# Substitutions in a minibinder against phosphopantetheine adenylyltransferase

Target, phosphopantetheine adenylyltransferase from Bacteroidales: MKRKALFPGSFDPFTAGHLNILRRALTMFDEIVIAVGVNQDKRGFFSMDQRMDIIRQAVRGMDGIEIIKYDNLTIDTCRELGIAHIIRGVRNMLDFENERAIADANRRLAPEIETIIIPTAQEFAHISSSAVRDILKHKGDTSLFLPEGVVLPDRDA

Starting minibinder, 74 residues: MKNKEDMKILKVVQDMDDDLHIIFEYRGKRYVYHAGSSEDSMRSALRFFRRNAMEEQFRRLEREVEEIIRKARR

Structure prediction before any mutation:
């Protein structure tokens, strides 16, 4: 029986920090489903297709990864896929407090689904999607914030 | 005429990606409204809660979200 977990997020974009969490989750699970949230009212910084492509680049050559879109409650996606574990990352105590509140709400709706919170390794603690977006807004170099070999698409193409 | 009193805003948080989450209670169940991290996404969340939450609940939410937006503008 393969052990599966869901790794949900906006991933706008997927970063080296997210890759760090994913790799550590794969030490505990045979398969990780990366679930990219759909914003039905507004687009993010990158389009859904762009965010998916960035993830595909980041995980190229890795086994046990599936990438999906989702537009319902995270716990409903878990149930549809037969998944009982959610992976989330935190950089600091504020992130942890916030993720605990989200996990509690999810557990109240679906007590069979458990959230595993993984702190980022210290060397990635400064990396975030918002930092990447801020660097891009000022036309800076994002390469140190992204998984090796990832090339970001032109946002305004 | 449906009264808005069934929805209670419990907490406003941001995750590791700075995405906004609004934790609320509706008819005894706890939900998470997941908005993105952009100003447009956060304002879309405010429009949803303006329509569905009691005025006092919405105004507290509005103050918290507007502060998050203000800090993000630089």
């Amino acid at each position: 029986m393969k052990r599966k977990a869901l790794f949900p997020g906006s991933f706008d974009p997927f970063t080296a920090g997210h890759l760090n969490i994913l790799r550590r989750a794969l030490t505990m699970f045979d398969e990780i489903v990366i679930a990219v949230g759909v914003n039905q009212d507004k687009r993010g910084f990158f389009s859904m297709d762009q965010r998916m492509d960035i993830i595909r680049q980041a995980v190229r050559g890795m086994d046990g990864i599936e990438i999906i879109k989702y537009d319902n409650l995270t716990i409903d996606t878990c149930r549809e896929l037969g998944i009982a574990h959610i992976i989330r990352g935190v950089r600091n105590m504020l992130d942890f407090e916030n993720e605990r509140a989200i996990a509690d709400a999810n557990r109240r709706l679906a007590p069979e689904i458990e959230t595993i919170i993984i702190p980022t390794a210290q060397e990635f603690a400064h990396i975030s999607s918002s930092a990447v977006r801020d660097i891009l807004k000022h036309k800076g170099d994002t390469s140190l914030f992204l998984p090796e070999g990832v090339v970001l698409p032109d946002r305004d193409a | 005429m449906k009264n808005k009193e069934d929805m209670k805003i419990l907490k406003v948080v941001q995750d590791m990606d700075d995405d906004l989450h609004i934790i609320f209670e509706y008819r005894g169940k706890r939900y998470v409204y997941h908005a993105g991290s952009s100003e447009d996404s956060m304002r879309s969340a405010l429009r949803f809660f303006r329509r569905n939450a009691m005025e006092e609940q919405f105004r507290r939410l509005e103050r918290e979200v507007e502060e998050i937006i203000r800090k993000a503008r630089r």

The site includes a helical face of the target carrying Asn98, Ala101, Ile102, Ala105, Arg108 and Leu109, which the binder covers with three strands. Beside it, binder residues 15 to 19 reach a more polar region formed by target Ser10, His18, Arg88 to Arg91 and Ser130. All structures and binding effects here are computed, not measured.

Substitutions always refer to the binder. Each candidate is built on and compared with the reference, the best design so far, which at first is the starting minibinder.

## D17S/H21W

What happens when loop residue Asp17 becomes serine and His21, on the second strand, becomes tryptophan?

Result: A predicted loss. In the reference, Asp17 hydrogen-bonds to target His18 and His21 rests against target Ile102. The candidate cannot be placed reliably, so a missing hydrogen bond and an oversized ring are only possible causes. Neither substitution is kept.

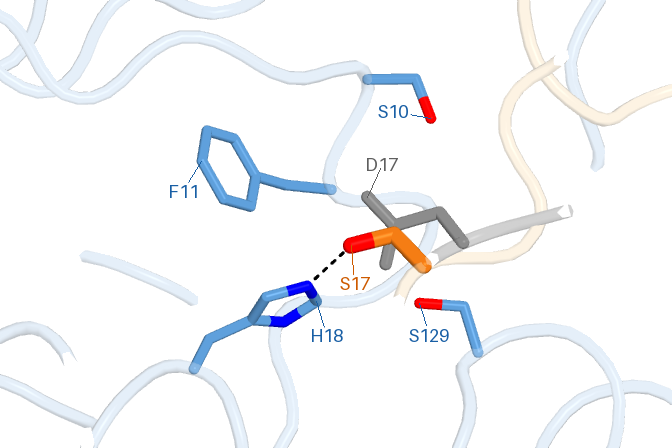
D17S is shown with the old side chain in gray, the new one in orange, and target Ser10, His18 and Ser129 in blue. These views use one predicted model apiece and draw its polar contacts as dashes; the discussion ignores those that don't recur across predictions.

## V13H

How does histidine fare in place of Val13, on the first strand?

Result: The predicted loss is large, and Val13 stays. Valine sits against target Asn98 and Ile102, whereas no dependable binding arrangement emerges with histidine. A bigger, polar ring probably fits poorly where a compact hydrocarbon meets the helix.

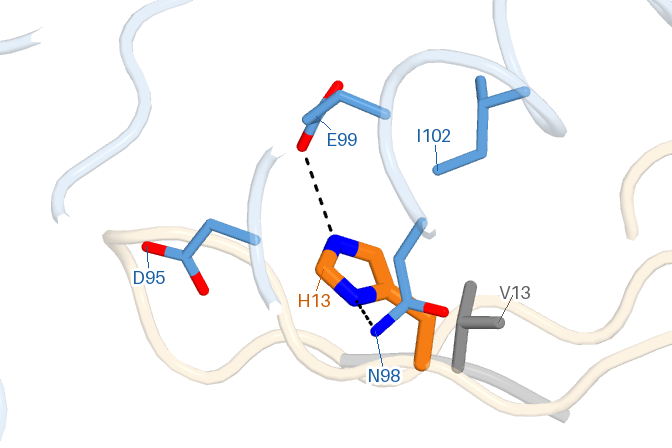
V13H appears beside target Asp95, Asn98, Glu99 and Ile102.

## Q14P/D18L/R30I

What follows from one nonpolar substitution in each strand?

Result: Together they give a predicted loss and are dropped. The backbone of Gln14 hydrogen-bonds to target Asn98, Asp18 bonds to target Ser130, and Arg30 forms a salt bridge with target Asp104. The new contacts are uncertain. Proline may distort the first strand, and leucine's side chain cannot hydrogen-bond, but no cause is isolated.

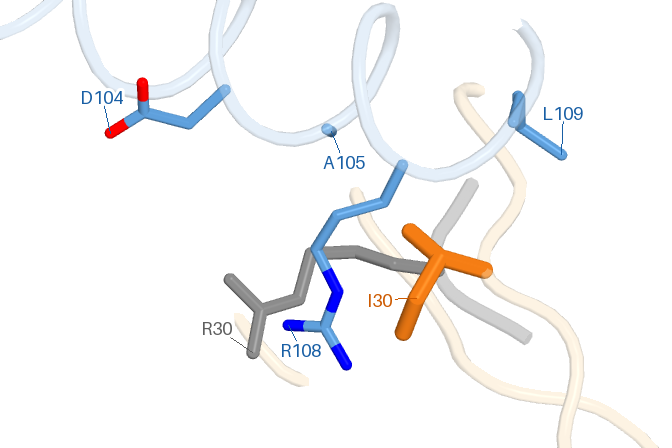
R30I is drawn with target Asp104, Ala105, Arg108 and Leu109.

## V13A/I23A/Y31F

What if Val13 and Ile23 become alanine while Tyr31 becomes phenylalanine?

Result: A large predicted loss leaves the reference unchanged. The original strand residues cover the target helix: Val13 at Asn98 and Ile102, Ile23 at Ala101, and Tyr31 at Leu109. The candidate's placement is unresolved, but the alanines plausibly leave too little nonpolar surface to bury.

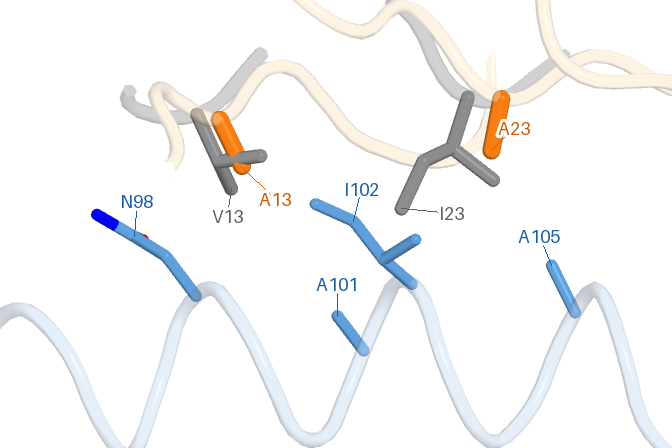
V13A and I23A face target Asn98, Ala101, Ile102 and Ala105.

## S44E

What does glutamate do in place of Ser44, in the binder's first helix?

Result: Essentially no predicted change. Serine's hydrogen bond to target Asp41 disappears, and glutamate finds no lasting partner, suggesting that this bond contributes little. The reference keeps Ser44.

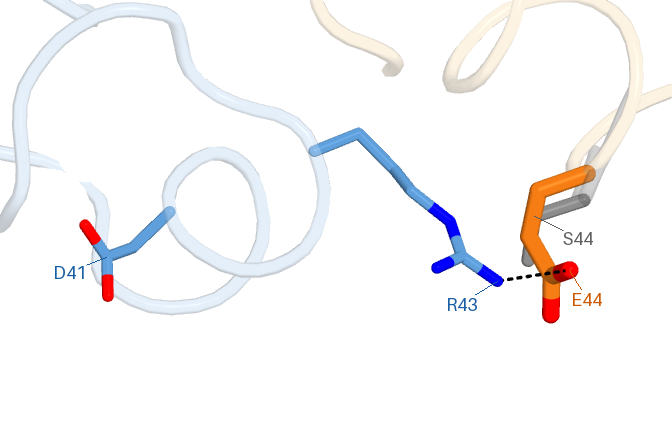
S44E is shown near target Asp41 and Arg43.

## K2R/R30W/H34P

How does the binder respond to arginine near its N-terminus, plus tryptophan and proline in the third strand?

Result: The prediction stays about level, and none is adopted. Trp30 still lies against target Ala105 and Arg108, giving up both the salt bridge to target Asp104 and the like-charge encounter with Arg108, effects that may cancel. Position 2 has no consistent contact and position 34 only grazes the target, before and after. Binder Ser41 newly meets target Lys42.

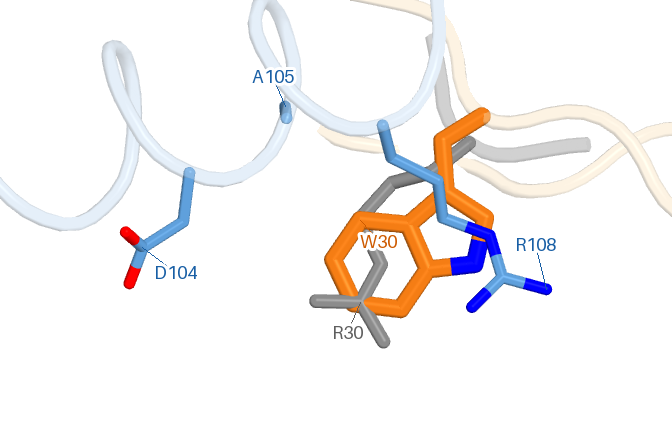
R30W appears with target Asp104, Ala105 and Arg108.

## K29W/Y31L

What comes of tryptophan at position 29 and leucine at 31, both on the third strand?

Result: This pair brings a predicted loss and is set aside. Lys29 and Tyr31 both lean on target Leu109, which their replacements hardly reach. Shape seems to matter here, beyond hydrophobic character alone.

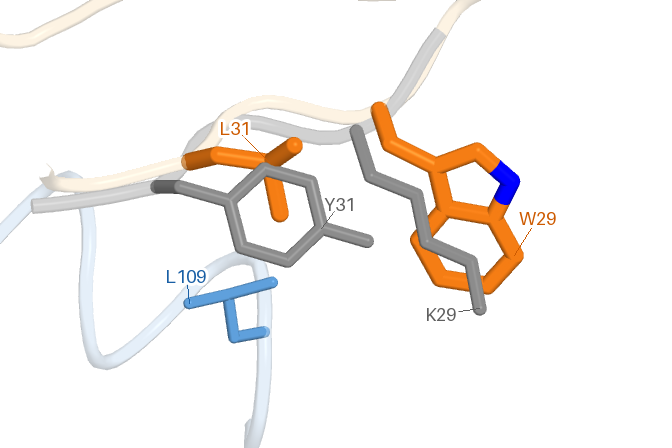
Y31L and K29W are drawn with target Leu109.

## R30P

What happens when Arg30 alone becomes proline?

Result: A predicted gain, making this candidate the reference. Pro30 retains contact with target Ala105 and Arg108. The salt bridge to target Asp104 goes, but so does the positive charge beside Arg108, which now pairs with binder Glu25. Relief of repulsion by a compact side chain is a reasonable explanation.

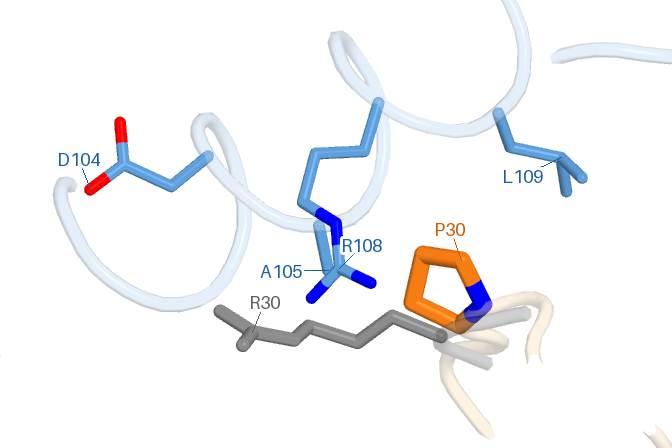
R30P sits opposite target Asp104, Ala105, Arg108 and Leu109.

## M16D/P30T

What is the effect of aspartate at loop position 16 with threonine at 30?

Result: There is a large predicted loss, so both are discarded. Met16 lies against target Gly89 and Arg91. Asp16 preserves these contacts and adds a salt bridge to Arg91, but also approaches the negative target Asp95. Thr30 touches target Ala105 without Arg108. Despite some new contacts elsewhere, binder Glu25 and Ser37 lose their bonds to target Arg108 and Arg133. Putting a charge in methionine's place may cost more than the new bridge repays.

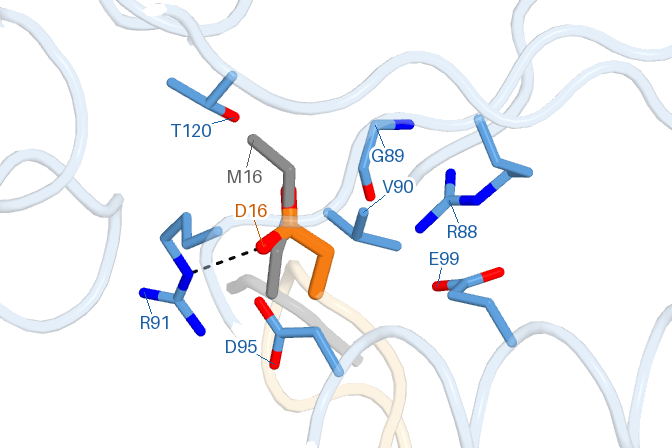
M16D is shown among target Arg88, Gly89, Arg91, Asp95 and Glu99.

## V13T/H21D/Y31W

How do threonine at 13, aspartate at 21 and tryptophan at 31 fare across the strands?

Result: The combination produces a large predicted loss and is not kept. Thr13 holds target Asn98 but loses Ile102, which now has the charged Asp21 against it. Trp31 retains target Leu73 but loses Leu109. Binder Met16 also gives up its backbone hydrogen bond to target Arg91. Added polarity around the hydrophobic Ile102 likely contributes.

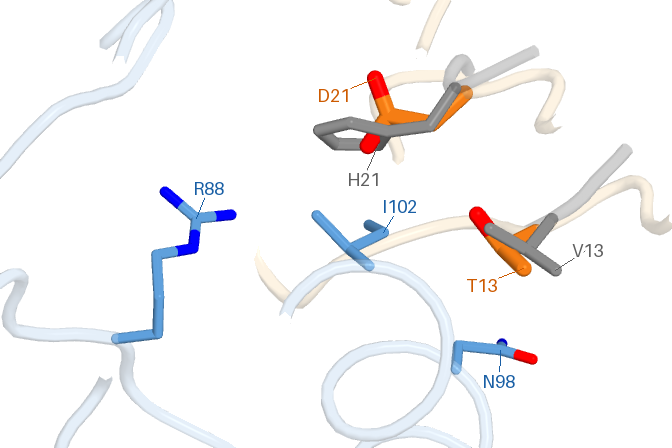
V13T and H21D appear with target Arg88, Asn98 and Ile102.

## Q14E/M16R/D17G

What if the first strand and following loop take on glutamate, arginine and glycine?

Result: A large loss is predicted, and the reference stands. Gln14 and Met16 make backbone hydrogen bonds to target Asn98 and Arg91, while Asp17 bonds to target His18. No trustworthy complex emerges for the candidate. Arg16 could be repelled by target Arg91, and glycine could loosen the loop.

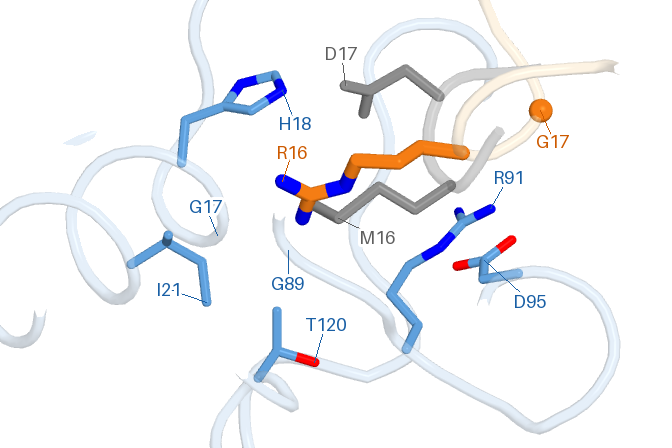
M16R and D17G are drawn near target His18, Gly89, Arg91 and Asp95.

## P30V/D40E

What follows when Pro30 becomes valine and Asp40, in the first helix, becomes glutamate?

Result: Neither gain nor loss is predicted, and the reference is retained. Val30 meets target Ala105 and Arg108 as proline does, and Glu40 maintains contact with target Arg43. The bridge from binder Glu25 to Arg108 disappears, so it may matter less than having a compact, uncharged residue at 30.

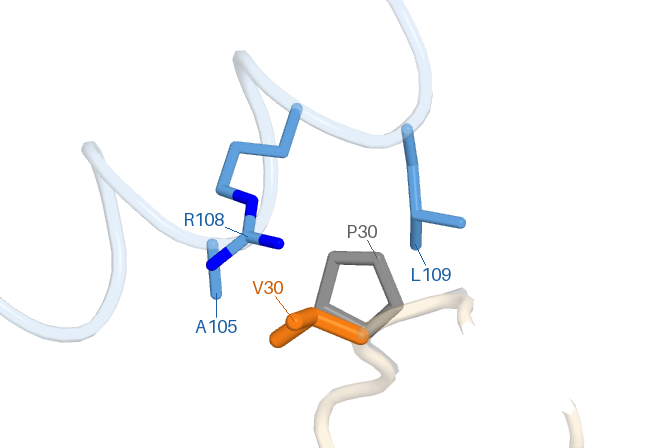
P30V faces target Ala105, Arg108 and Leu109.

## V13L/S37E

How does leucine at 13 perform alongside glutamate at loop position 37?

Result: Predicted binding is about the same, and neither is carried forward. Leu13 preserves valine's contacts with target Asn98 and Ile102, suggesting room for a slightly larger aliphatic group. Glu37 replaces a hydrogen bond to target Arg133 with a salt bridge, perhaps offset by its closeness to target Asp12.

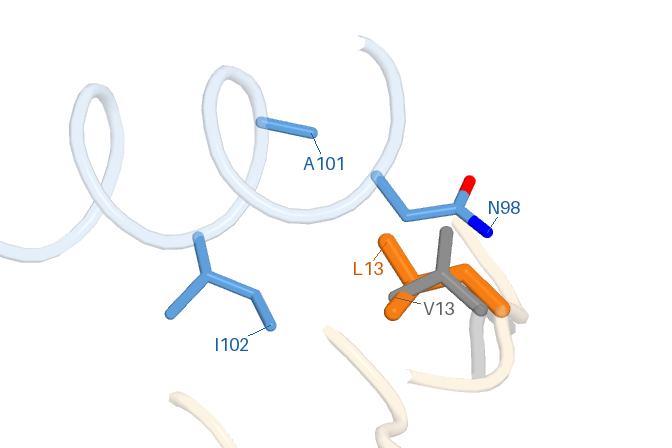
V13L is shown against target Asn98, Ala101 and Ile102.

## D17I/H21N

What happens with isoleucine at 17 and asparagine at 21?

Result: The pair is rejected with a large predicted loss. Asp17 engages target His18 and Ser129, and His21 covers target Ile102. The candidate's contacts cannot be assigned with confidence, but both substitutions look mismatched: a hydrocarbon among polar groups, and a small amide facing a hydrophobic one.

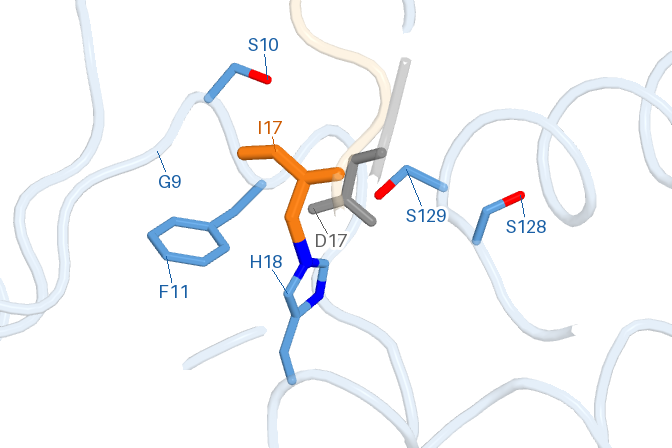
D17I appears among target Ser10, His18, Ser128 and Ser129.

## K11W/Y31N/V32T

What comes of tryptophan in the first strand and two polar residues in the third?

Result: A predicted loss, with no change of reference. Trp11 reaches target Arg108, where Lys11 only skims target Ala101. However, Asn31 largely gives up tyrosine's contacts with target Leu73 and Leu109, and Thr32 loses valine's contact with target Ile102. Other contacts shift too, but thinner hydrophobic coverage is a plausible cause.

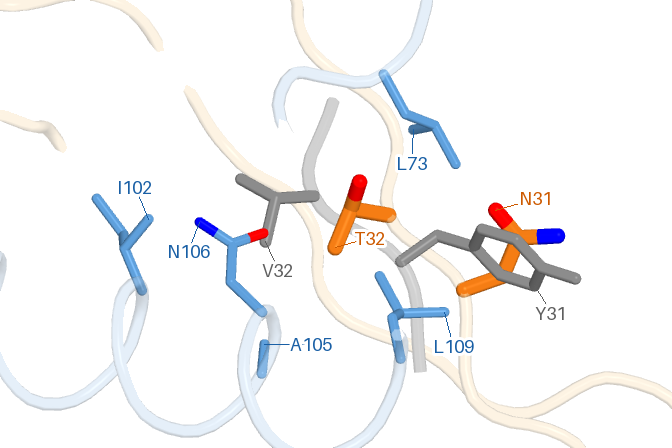
V32T and Y31N are drawn with target Leu73, Ile102, Ala105 and Leu109.

## K11T/D15M

How does the first strand respond to threonine at 11 and methionine at 15?

Result: The prediction is a large loss, and both are dropped. Lys11 makes only marginal contact, whereas Asp15 forms a salt bridge with target Arg88, despite lying near target Glu99. Removing that bridge is the likelier cause, although the candidate has no reliable placement to confirm it.

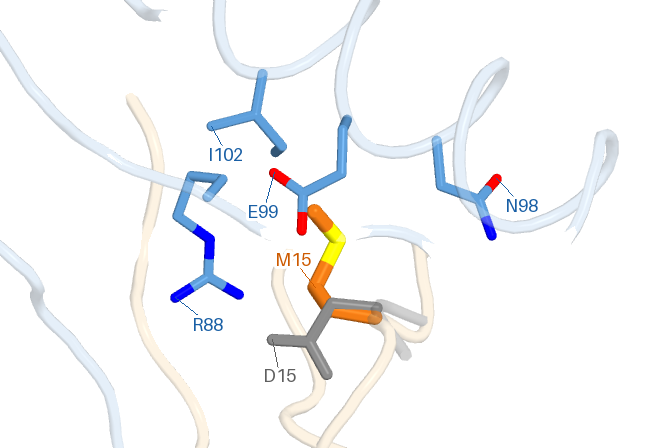
D15M is shown beside target Arg88, Asn98, Glu99 and Ile102.

## H21F/D40E/E56D

What if His21 becomes phenylalanine and an acidic residue in each of two binder helices changes length?

Result: A gain is predicted, and all three enter the reference. Phe21 rests on target Ile102 as histidine does. Asp40's contact with target Arg43 gives way to a faint one between Glu40 and target Asp41, and position 56 has no stable partner either way. A nonpolar ring against isoleucine is the most plausible benefit, though it is not tested alone.

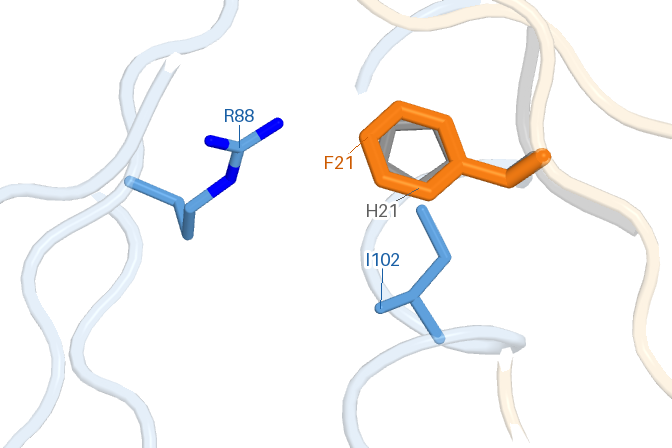
H21F appears with target Arg88 and Ile102.

## K29L/S37A

What is the effect of leucine at strand position 29 and alanine at loop position 37?

Result: The two yield a predicted gain and are carried forward. Leu29 takes over lysine's contact with target Leu109, while Ala37 gives up the hydrogen bond to target Arg133 and only brushes it. Pairing two leucines may bury nonpolar surface more favorably, but the contributions cannot be separated.

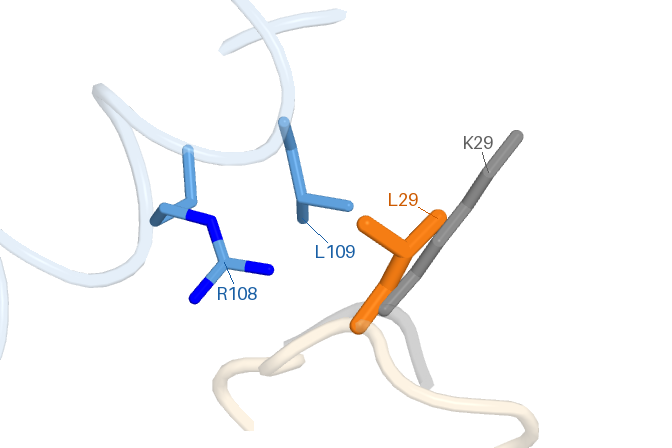
K29L is drawn next to target Arg108 and Leu109.

## F21E/I23F

How do glutamate at 21 and phenylalanine at 23 fare on the second strand?

Result: They bring a large predicted loss, so the reference holds. Phe21 and Ile23 both contact target Ile102, with Ile23 also covering target Ala101. How the candidate would sit is unclear. A charge on this hydrophobic patch, crowding at 23, or both could be responsible.

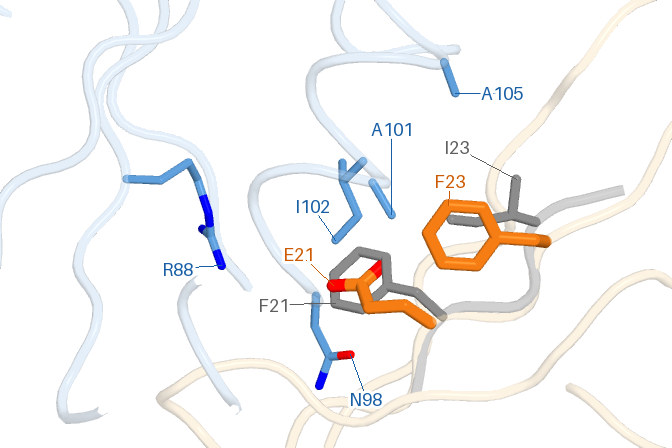
I23F and F21E face target Arg88, Asn98, Ala101, Ile102 and Ala105.

## H21F/K29L/R30P/S37A/D40E/E56D

The best design overall combines these substitutions, with a large predicted gain over the start and a confidently modelled interface.

Final sequence: MKNKEDMKILKVVQDMDDDLFIIFEYRGLPYVYHAGASEESMRSALRFFRRNAMEDQFRRLEREVEEIIRKARR

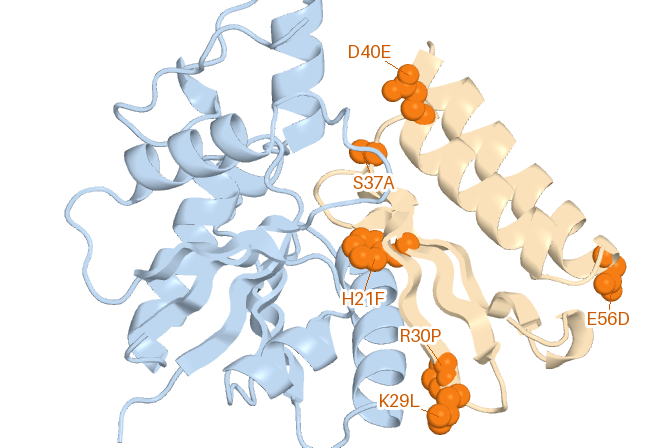
The final complex shows the target in pale blue and the binder in pale orange, with side chains that differ from the start as orange spheres.

## What this target wants from a binder

The predictions favor a well-fitted nonpolar surface over the target helix. Binder Val13, Phe21, Ile23 and Val32 gather around target Ile102, while binder Leu29 and Tyr31 cover target Leu109. Position 13 appears to need an aliphatic side chain such as valine or leucine, and position 21 does best with a nonpolar ring. At position 30, compact, uncharged proline or valine suits target Ala105 and Arg108.

In the polar region, they favor keeping the starting residues. Binder Asp15 pairs with target Arg88, and binder Asp17, Asp18 and Asp19 hydrogen-bond to target His18, Ser130 and Ser10 respectively, although Asp19 is never varied. Binder Gln14 and Met16 supply backbone bonds to target Asn98 and Arg91. Binder positions 37, 40 and 44 appear more tolerant.

Candidates with predicted losses suggest avoiding charge at 16 or 21, polar or very small residues at 13, hydrophobic replacements for the aspartates at 15, 17 and 18, and substitutions at 31 that uncover target Leu109. Most of these lessons come from combined substitutions, so they are firmer for each patch than for any single residue.